Biochemist: The target is a PepSY domain-containing protein from Xanthomonadaceae: MKSLCAGAALGLAVAAAPAAADPSNKWRIEISSDADSAGTIVFELLPVGGEPIAVAVQVPDETDENDVADLIRDTMEAQLAGRYSVEVDDGEDVLVKKLDGAADFDLRVRESTVADLGINLDRE

The starting minibinder is: DRLVDELVDFLFEIARASAADPGAFQALMKEFERRIRSFGLFDELEEILEVYRERSRGNPAAAFFFPSAKLHFKKMLKRHERQ

Predicted complex (target, then binder):
Amino acid sequence: MKSLCAGAALGLAVAAAPAAADPSNKWRIEISSDADSAGTIVFELLPVGGEPIAVAVQVPDETDENDVADLIRDTMEAQLAGRYSVEVDDGEDVLVKKLDGAADFDLRVRESTVADLGINLDRE
Amino acid sequence: DRLVDELVDFLFEIARASAADPGAFQALMKEFERRIRSFGLFDELEEILEVYRERSRGNPAAAFFFPSAKLHFKKMLKRHERQ
């Protein structure tokens, strides 16, 4: 089964590339609603010239937006320590900033099963 | 306590399974809560979490799981207190 993923070799490299995302030294994750259901958010951090780093955040149901932000911050901080700083700004925003010596990075939500959770990523 | 140790071991298994498959977490944590309820261990949740924290030092996959576990335990206690 030579996959159509590989068969889209012209298109897969183009289709798999994050056409809308640009690397940055800082990203802001904005949480704009409560989590109405339990679920999993998987963020993917891709340093320029590096391997993707997946950060899975396990959100309980009935979690308000500030607690979601705190959970994202704590989970990312635990996994990205030494290369990135992660902090909460304004209660529901999470700032991810590379430390000296780290490459600029792309950040995206790879998947989310948390129903109706408002997540927005802004390059800064 | 033996039940506490068994539940801490289960929490480590949840962390390991969730690292391999993040989607497995919810069902496993529901089973964890069912056991807590079945054994009447809601008063021991804080101890379970602290033992897990202590034993997860130097184990990145387990340590990454701790923030999620902590918040889920808080919600689990909140649900129990409402009943």
């Amino acid at each position: 089964m030579k996959s159509l993923c590989a068969g889209a070799a012209l298109g897969l490299a183009v289709a798999a590339a994050p056409a809308a995302a640009d690397p940055s030294n800082k990203w802001r994750i904005e949480i704009s609603s409560d989590a109405d259901s339990a679920g999993t958010i998987v963020f993917e951090l891709l340093p320029v010239g590096g391997e993707p780093i997946a950060v899975a955040v396990q959100v309980p149901d009935e979690t308000d937006e500030n607690d979601v932000a705190d959970l994202i911050r704590d989970t990312m901080e635990a996994q990205l320590a030494g290369r990135y700083s992660v902090e909460v700004d304004d209660g529901e925003d999470v700032l991810v900033k590379k430390l000296d010596g780290a490459a600029d990075f792309d950040l995206r939500v790879r998947e989310s099963t948390v129903a109706d959770l408002g997540i927005n990523l802004d390059r800064e | 306590d033996r039940l506490v140790d068994e539940l801490v071991d289960f929490l480590f298994e949840i962390a390991r399974a969730s690292a391999a498959d993040p989607g497995a977490f919810q069902a496993l944590m529901k089973e964890f809560e069912r056991r807590i309820r079945s054994f009447g261990l809601f008063d021991e949740l804080e101890e379970i979490l602290e033992v897990y924290r202590e034993r997860s030092r130097g184990n990145p996959a387990a340590a990454f799981f701790f923030p999620s576990a902590k918040l889920h335990f808080k919600k689990m206690l909140k649900r129990h207190e409402r009943q």

Structural biologist: Every structure and outcome here is a computed prediction, untested by experiment.

Biochemist: If we introduce Lys75→Val, should we expect the binder to improve?

Structural biologist: No, expect a decline. From the binder's fourth helix, lysine lies against target Pro60 and Thr63 and hydrogen-bonds to the Glu62 backbone. Valine keeps only Pro60, probably because it is short and lacks a polar tip. New salt bridges elsewhere don't compensate.

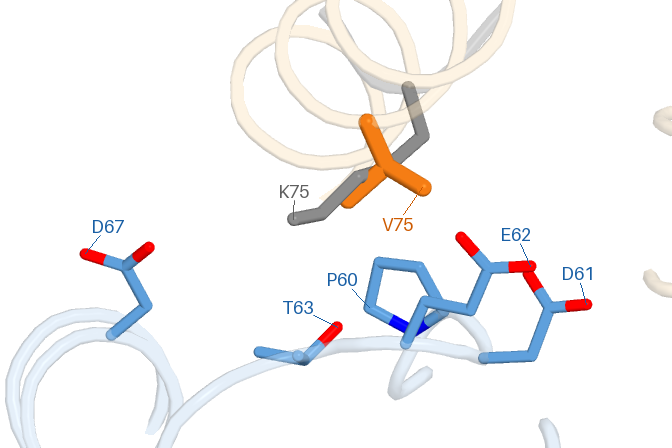
Lys75→Val near target Pro60, Glu62 and Thr63, with the old side chain gray, the new one orange and target residues blue. The close-ups each come from a single predicted structure, whose polar contacts are dashed; the text counts only contacts that most of the models share.

Biochemist: Is Pro22→Asp/Gln26→Leu a predicted gain, a loss or neutral?

Structural biologist: A loss. In a binder loop, Pro22 touches target Val42 and Ala56 and makes backbone hydrogen bonds to Thr40 and Gln58. Aspartate bonds to Thr40 and Thr113 instead. In the second helix, Leu26 keeps target Ala38 but loses Gly39. Either mutation could be responsible.

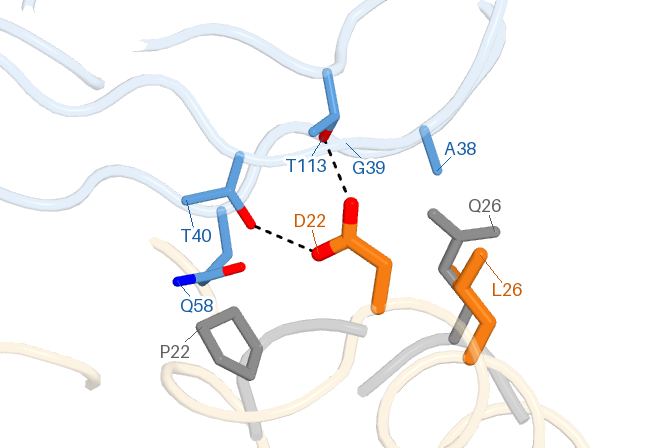
Pro22→Asp/Gln26→Leu near target Ala38, Gly39 and Thr40, with the old binder laid onto the new pose.

Biochemist: With Pro22→Gln/Phe25→Trp, does the modelled binder hold on any differently?

Structural biologist: Yes, it is predicted to hold better, and this becomes the template. Gln22 keeps the backbone bond to target Thr40. In the second helix, Phe25 touches only target Gln58, whereas tryptophan also covers Gly39 and hydrogen-bonds to Thr40. Its larger ring and NH plausibly suit that strand, though the mutations share the credit.

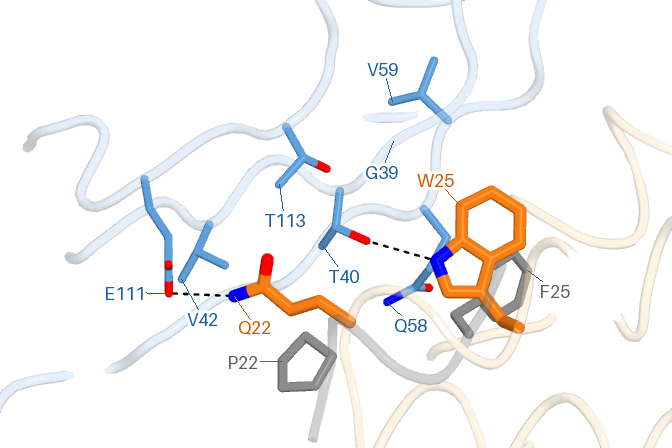
Pro22→Gln/Phe25→Trp near target Gly39, Thr40 and Gln58.

Biochemist: Is Ala61→Ile expected to keep, gain or lose binding?

Structural biologist: It is likely to lose a lot. Neither residue at this fourth-helix position has a lasting target contact, yet the binder repositions and its Trp25 leaves target Gly39 and Thr40. The added bulk may disturb the binder's own packing.

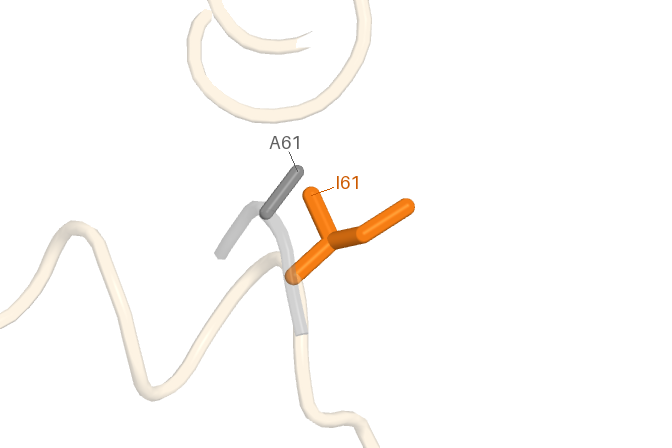
Ala61→Ile, with no target residue close enough to draw.

Biochemist: Does Phe64→Tyr/Arg79→Lys weaken or strengthen predicted binding?

Structural biologist: It weakens it sharply. Both sit in the fourth helix. Phe64 rests against Ala78 and Gln79 on the target's helix, while tyrosine merely grazes Ala56, Gln58 and Thr75. Lys79 drops arginine's salt bridge to target Asp61. Even these conservative mutations disrupt both ends of the binding helix.

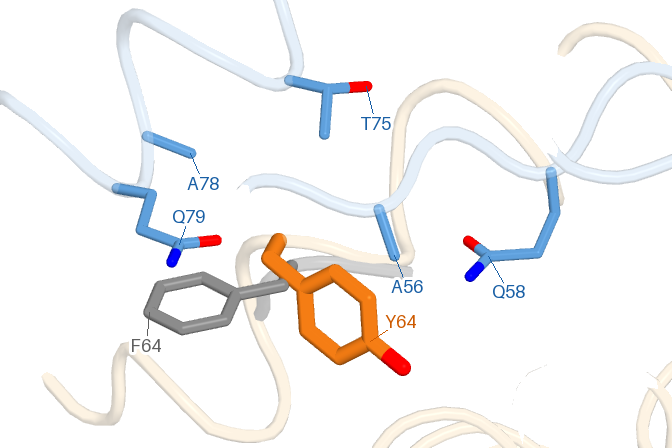
Phe64→Tyr near target Gln58, Thr75, Ala78 and Gln79.

Biochemist: Does Phe65→Tyr cost us anything in predicted binding?

Structural biologist: No, it holds about level, and the template stays. Either ring leans from the fourth helix onto target Gln58, and the hydroxyl finds no new target partner.

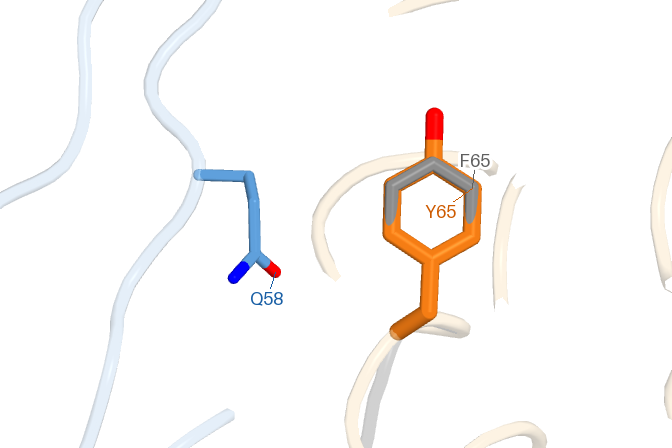
Phe65→Tyr beside target Gln58.

Biochemist: Should we expect an improvement from Gln26→Trp?

Structural biologist: No, expect a decline. Glutamine touches target Ala38, and tryptophan extends to Pro60 and Asp61. Meanwhile, binder His72 loses target Pro60 and binder Phe64 loses Ala78, so the big ring may gain its contacts at the fourth helix's expense.

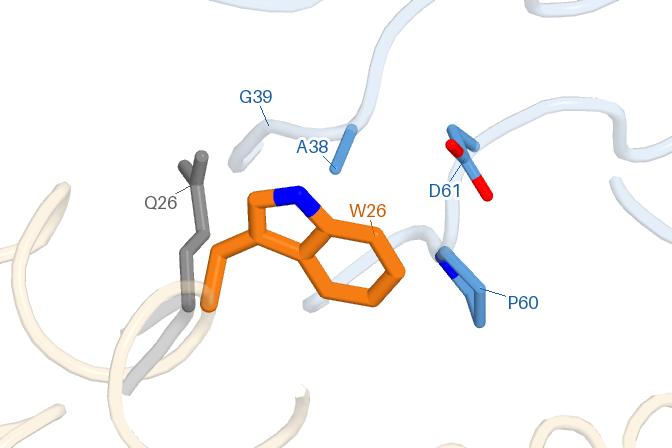
Gln26→Trp near target Ala38, Pro60 and Asp61.

Biochemist: How would you label Pro67→Arg: gain, loss or neutral?

Structural biologist: A large predicted loss, with no reliable placement of the binder. Pro67, in the fourth helix, sits against target Asp74. Arginine might seem a natural partner for that acid, but the spot may need proline's compact, rigid shape.

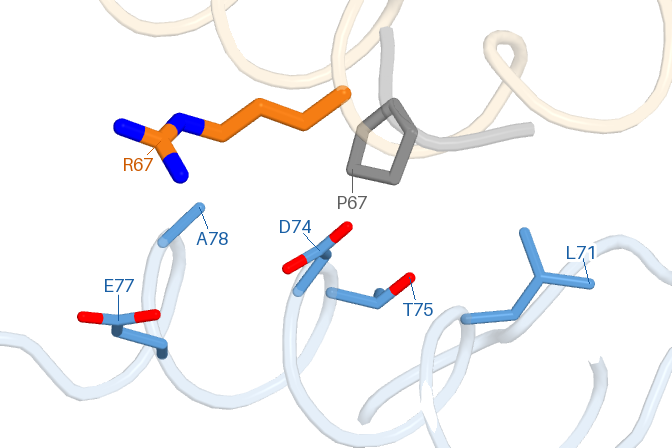
Pro67→Arg near target Leu71, Asp74 and Thr75.

Biochemist: If we swap in Ala63→Tyr/Arg79→Phe, does the predicted hold change?

Structural biologist: Yes, it loses hold badly, and the binding arrangement becomes uncertain. In the template's fourth helix, Ala63 just brushes target Ala78 and Arg79 pairs with Asp61. Tyrosine may crowd the former, and phenylalanine cannot form a salt bridge, but their effects can't be separated.

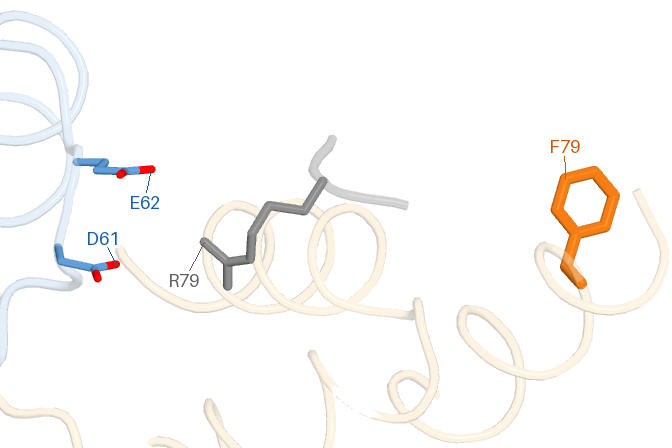
Arg79→Phe near target Asp61 and Glu62, with the variant laid onto the template's pose.

Biochemist: Would Gln22→Lys/Trp25→Leu likely keep, gain or lose binding?

Structural biologist: A heavy loss is predicted, with no trustworthy docking. The template's Gln22 and Trp25 both hydrogen-bond to target Thr40. Leucine has neither tryptophan's broad face nor its NH, which may matter, although lysine could contribute too.

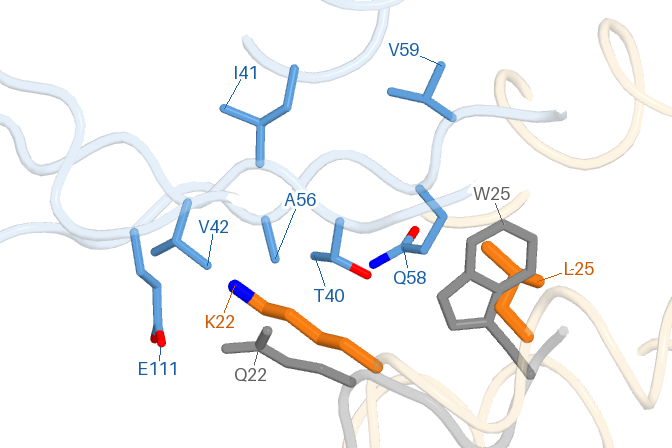
Gln22→Lys/Trp25→Leu near target Thr40, Val42 and Gln58, with the variant laid onto the template's pose.

Biochemist: Is Phe65→Gln/Ser68→Gly expected to strengthen or weaken binding?

Structural biologist: To weaken it greatly, leaving the binder's position unresolved. Both original fourth-helix residues touch target Gln58, and Ser68 hydrogen-bonds to its backbone. The pair removes a ring and a hydroxyl there, and glycine may also loosen the helix.

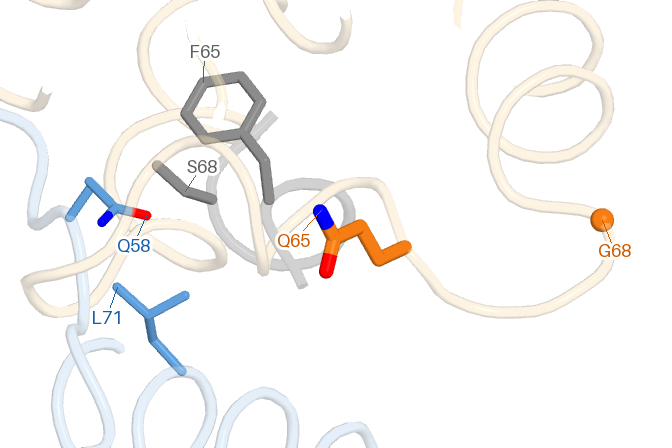
Phe65→Gln/Ser68→Gly near target Gln58 and Leu71, with the variant laid onto the template's pose.

Biochemist: Is there any predicted cost to Lys75→Ser?

Structural biologist: Yes, a large one. Lysine lies along target Pro60 and Glu62, bonding to the latter's backbone, while serine only skims Pro60 and Asp61. Binder Phe64 also loses target Ala78 and Gln79. Taken with valine, this suggests that the position needs length, and polarity alone won't do.

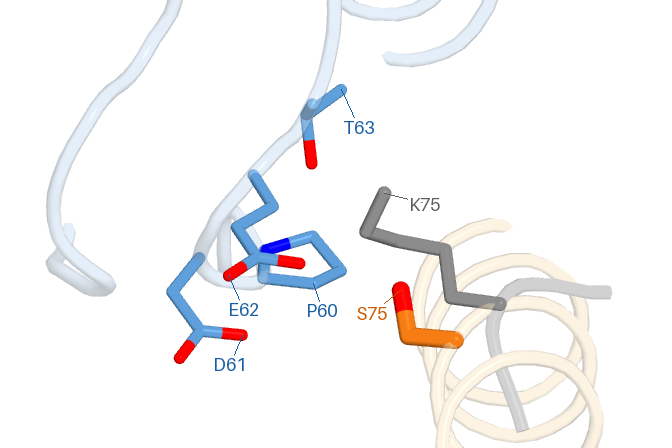
Lys75→Ser near target Pro60, Asp61 and Glu62.

Biochemist: If we introduce Gln22→Pro/Ser68→Tyr, should the binder improve?

Structural biologist: No, expect a steep decline. Tyr68 keeps the bond to the target's Gln58 backbone and reaches target Leu71, but the binder settles differently. Pro22 gives up glutamine's hold on target Thr40, and Trp25 loses Gly39 and Thr40. Tyrosine's bulk may be responsible, though it isn't tried alone.

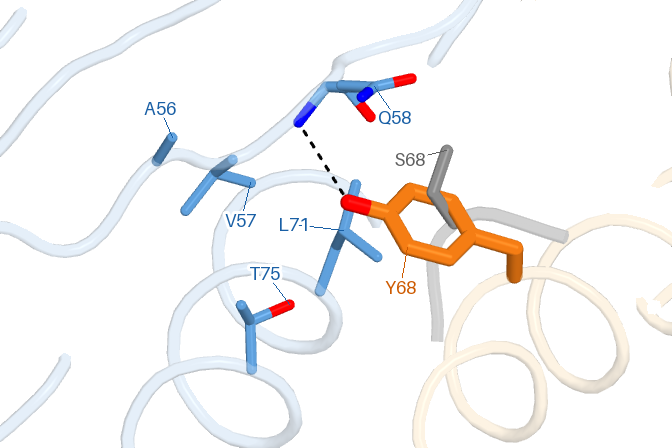
Ser68→Tyr near target Gln58, Leu71 and Thr75.

Biochemist: Gain, loss or neutral for Gln26→Lys?

Structural biologist: Neutral in the prediction, so the template stays. Lysine touches target Ala38 just as glutamine does, and its charge finds no partner. A flexible polar chain seems sufficient here.

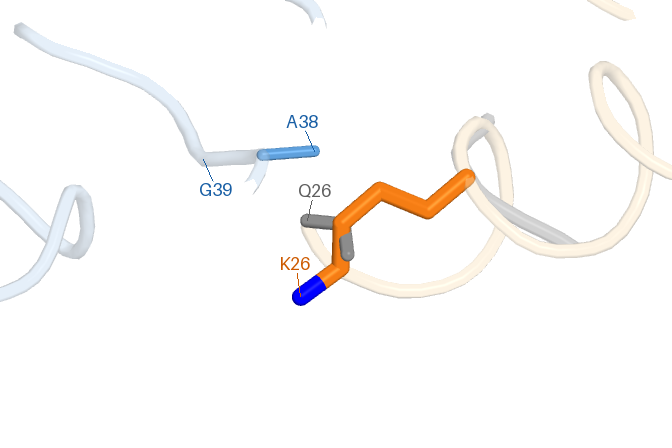
Gln26→Lys near target Ala38 and Gly39.

Biochemist: Does Leu71→Met make the binder hold on any differently?

Structural biologist: Yes, it is predicted to hold better, and this becomes the template. From the fourth helix, methionine meets the same target residues as leucine: Pro60, Asp67 and Leu71. Its flexible, unbranched chain may fit them more comfortably. Binder Ser68 adds a hydrogen bond to target Gln58, and Lys75 trades its Glu62 backbone bond for a salt bridge with Asp67. Binder Arg79 loses its bridge to target Asp61.

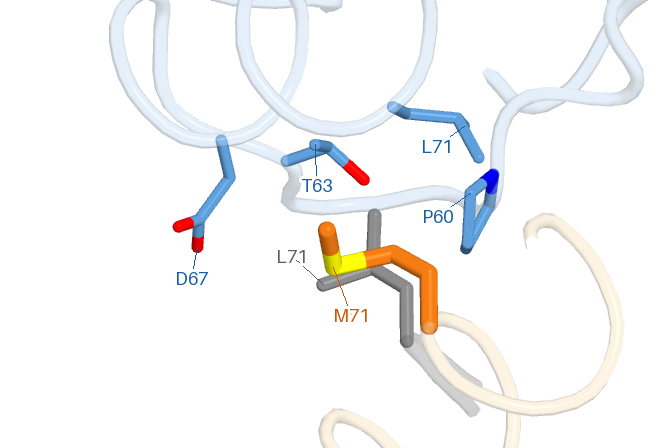
Leu71→Met near target Pro60, Thr63, Asp67 and Leu71.

Biochemist: Is Ser68→His expected to keep, gain or lose binding?

Structural biologist: It is likely to lose binding. Histidine keeps the bond to the target's Gln58 backbone and adds contacts with Val57, Leu71 and Thr75, but drops serine's other hydrogen bond to Gln58. As with tyrosine, a ring may be too large here despite touching more.

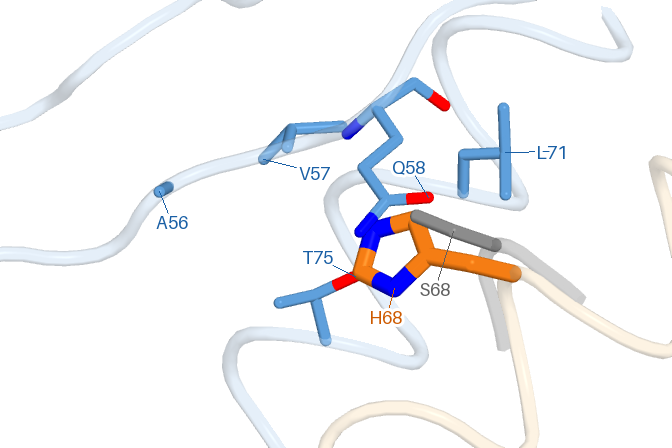
Ser68→His near target Val57, Gln58, Leu71 and Thr75.

Biochemist: Does Gln22→Lys/Gln26→His weaken or strengthen predicted binding?

Structural biologist: It weakens it. Gln22 has no persistent target contact in this template, while lysine reaches Val42, Ala56 and Gln58 but brings its charge near target Arg110. His26 extends beyond target Ala38 to hydrogen-bond with Gly39 and Gln58, and binder Trp25 loses Gly39 and Thr40. Repulsion, displacement of the tryptophan or both could explain it.

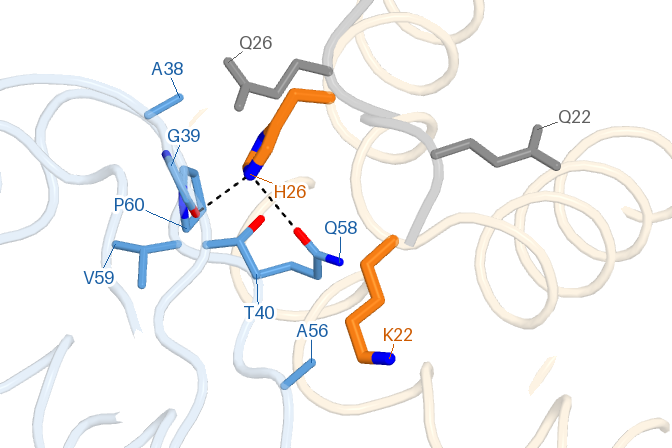
Gln22→Lys/Gln26→His near target Ala38, Gly39, Thr40 and Gln58.

Biochemist: Which design comes out best overall?

Structural biologist: The one carrying Pro22→Gln/Phe25→Trp/Leu71→Met, predicted to be far better than the start and to form a confidently modelled interface: DRLVDELVDFLFEIARASAADQGAWQALMKEFERRIRSFGLFDELEEILEVYRERSRGNPAAAFFFPSAKMHFKKMLKRHERQ

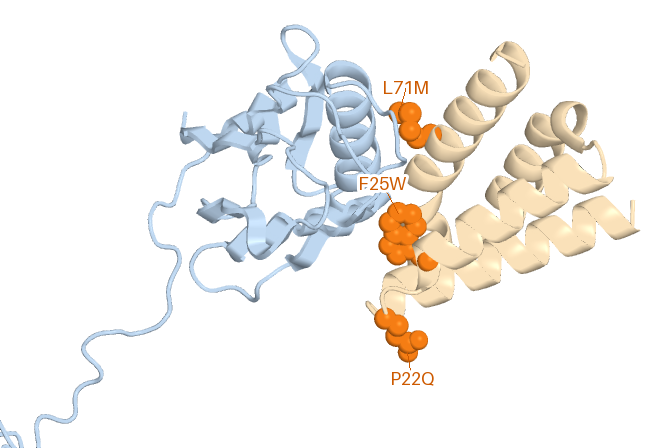
The final complex, with the target pale blue, the binder pale orange and side chains that differ from the start as orange spheres.

Biochemist: What does this target want from a binder?

Structural biologist: The predictions favor surrounding target Gln58 with Ser18, Trp25, an aromatic ring at binder position 65 and a small hydrogen-bonding serine at 68. Trp25 also secures the target's Gly39 and Thr40. Against the target's helix, they favor Phe64, compact Pro67 and flexible, hydrophobic Met71, which joins His72 at target Pro60. Long, positive side chains complete the interface, with binder Lys74 and Lys75 meeting target Asp67, and Arg82 meeting Glu62. Binder position 26 accepts glutamine or lysine.

Avoid shortening the binder's Lys75, adding bulk at 61 or 67, or putting rings at 26 or 68. Extra contacts at one position often come with predicted losses elsewhere.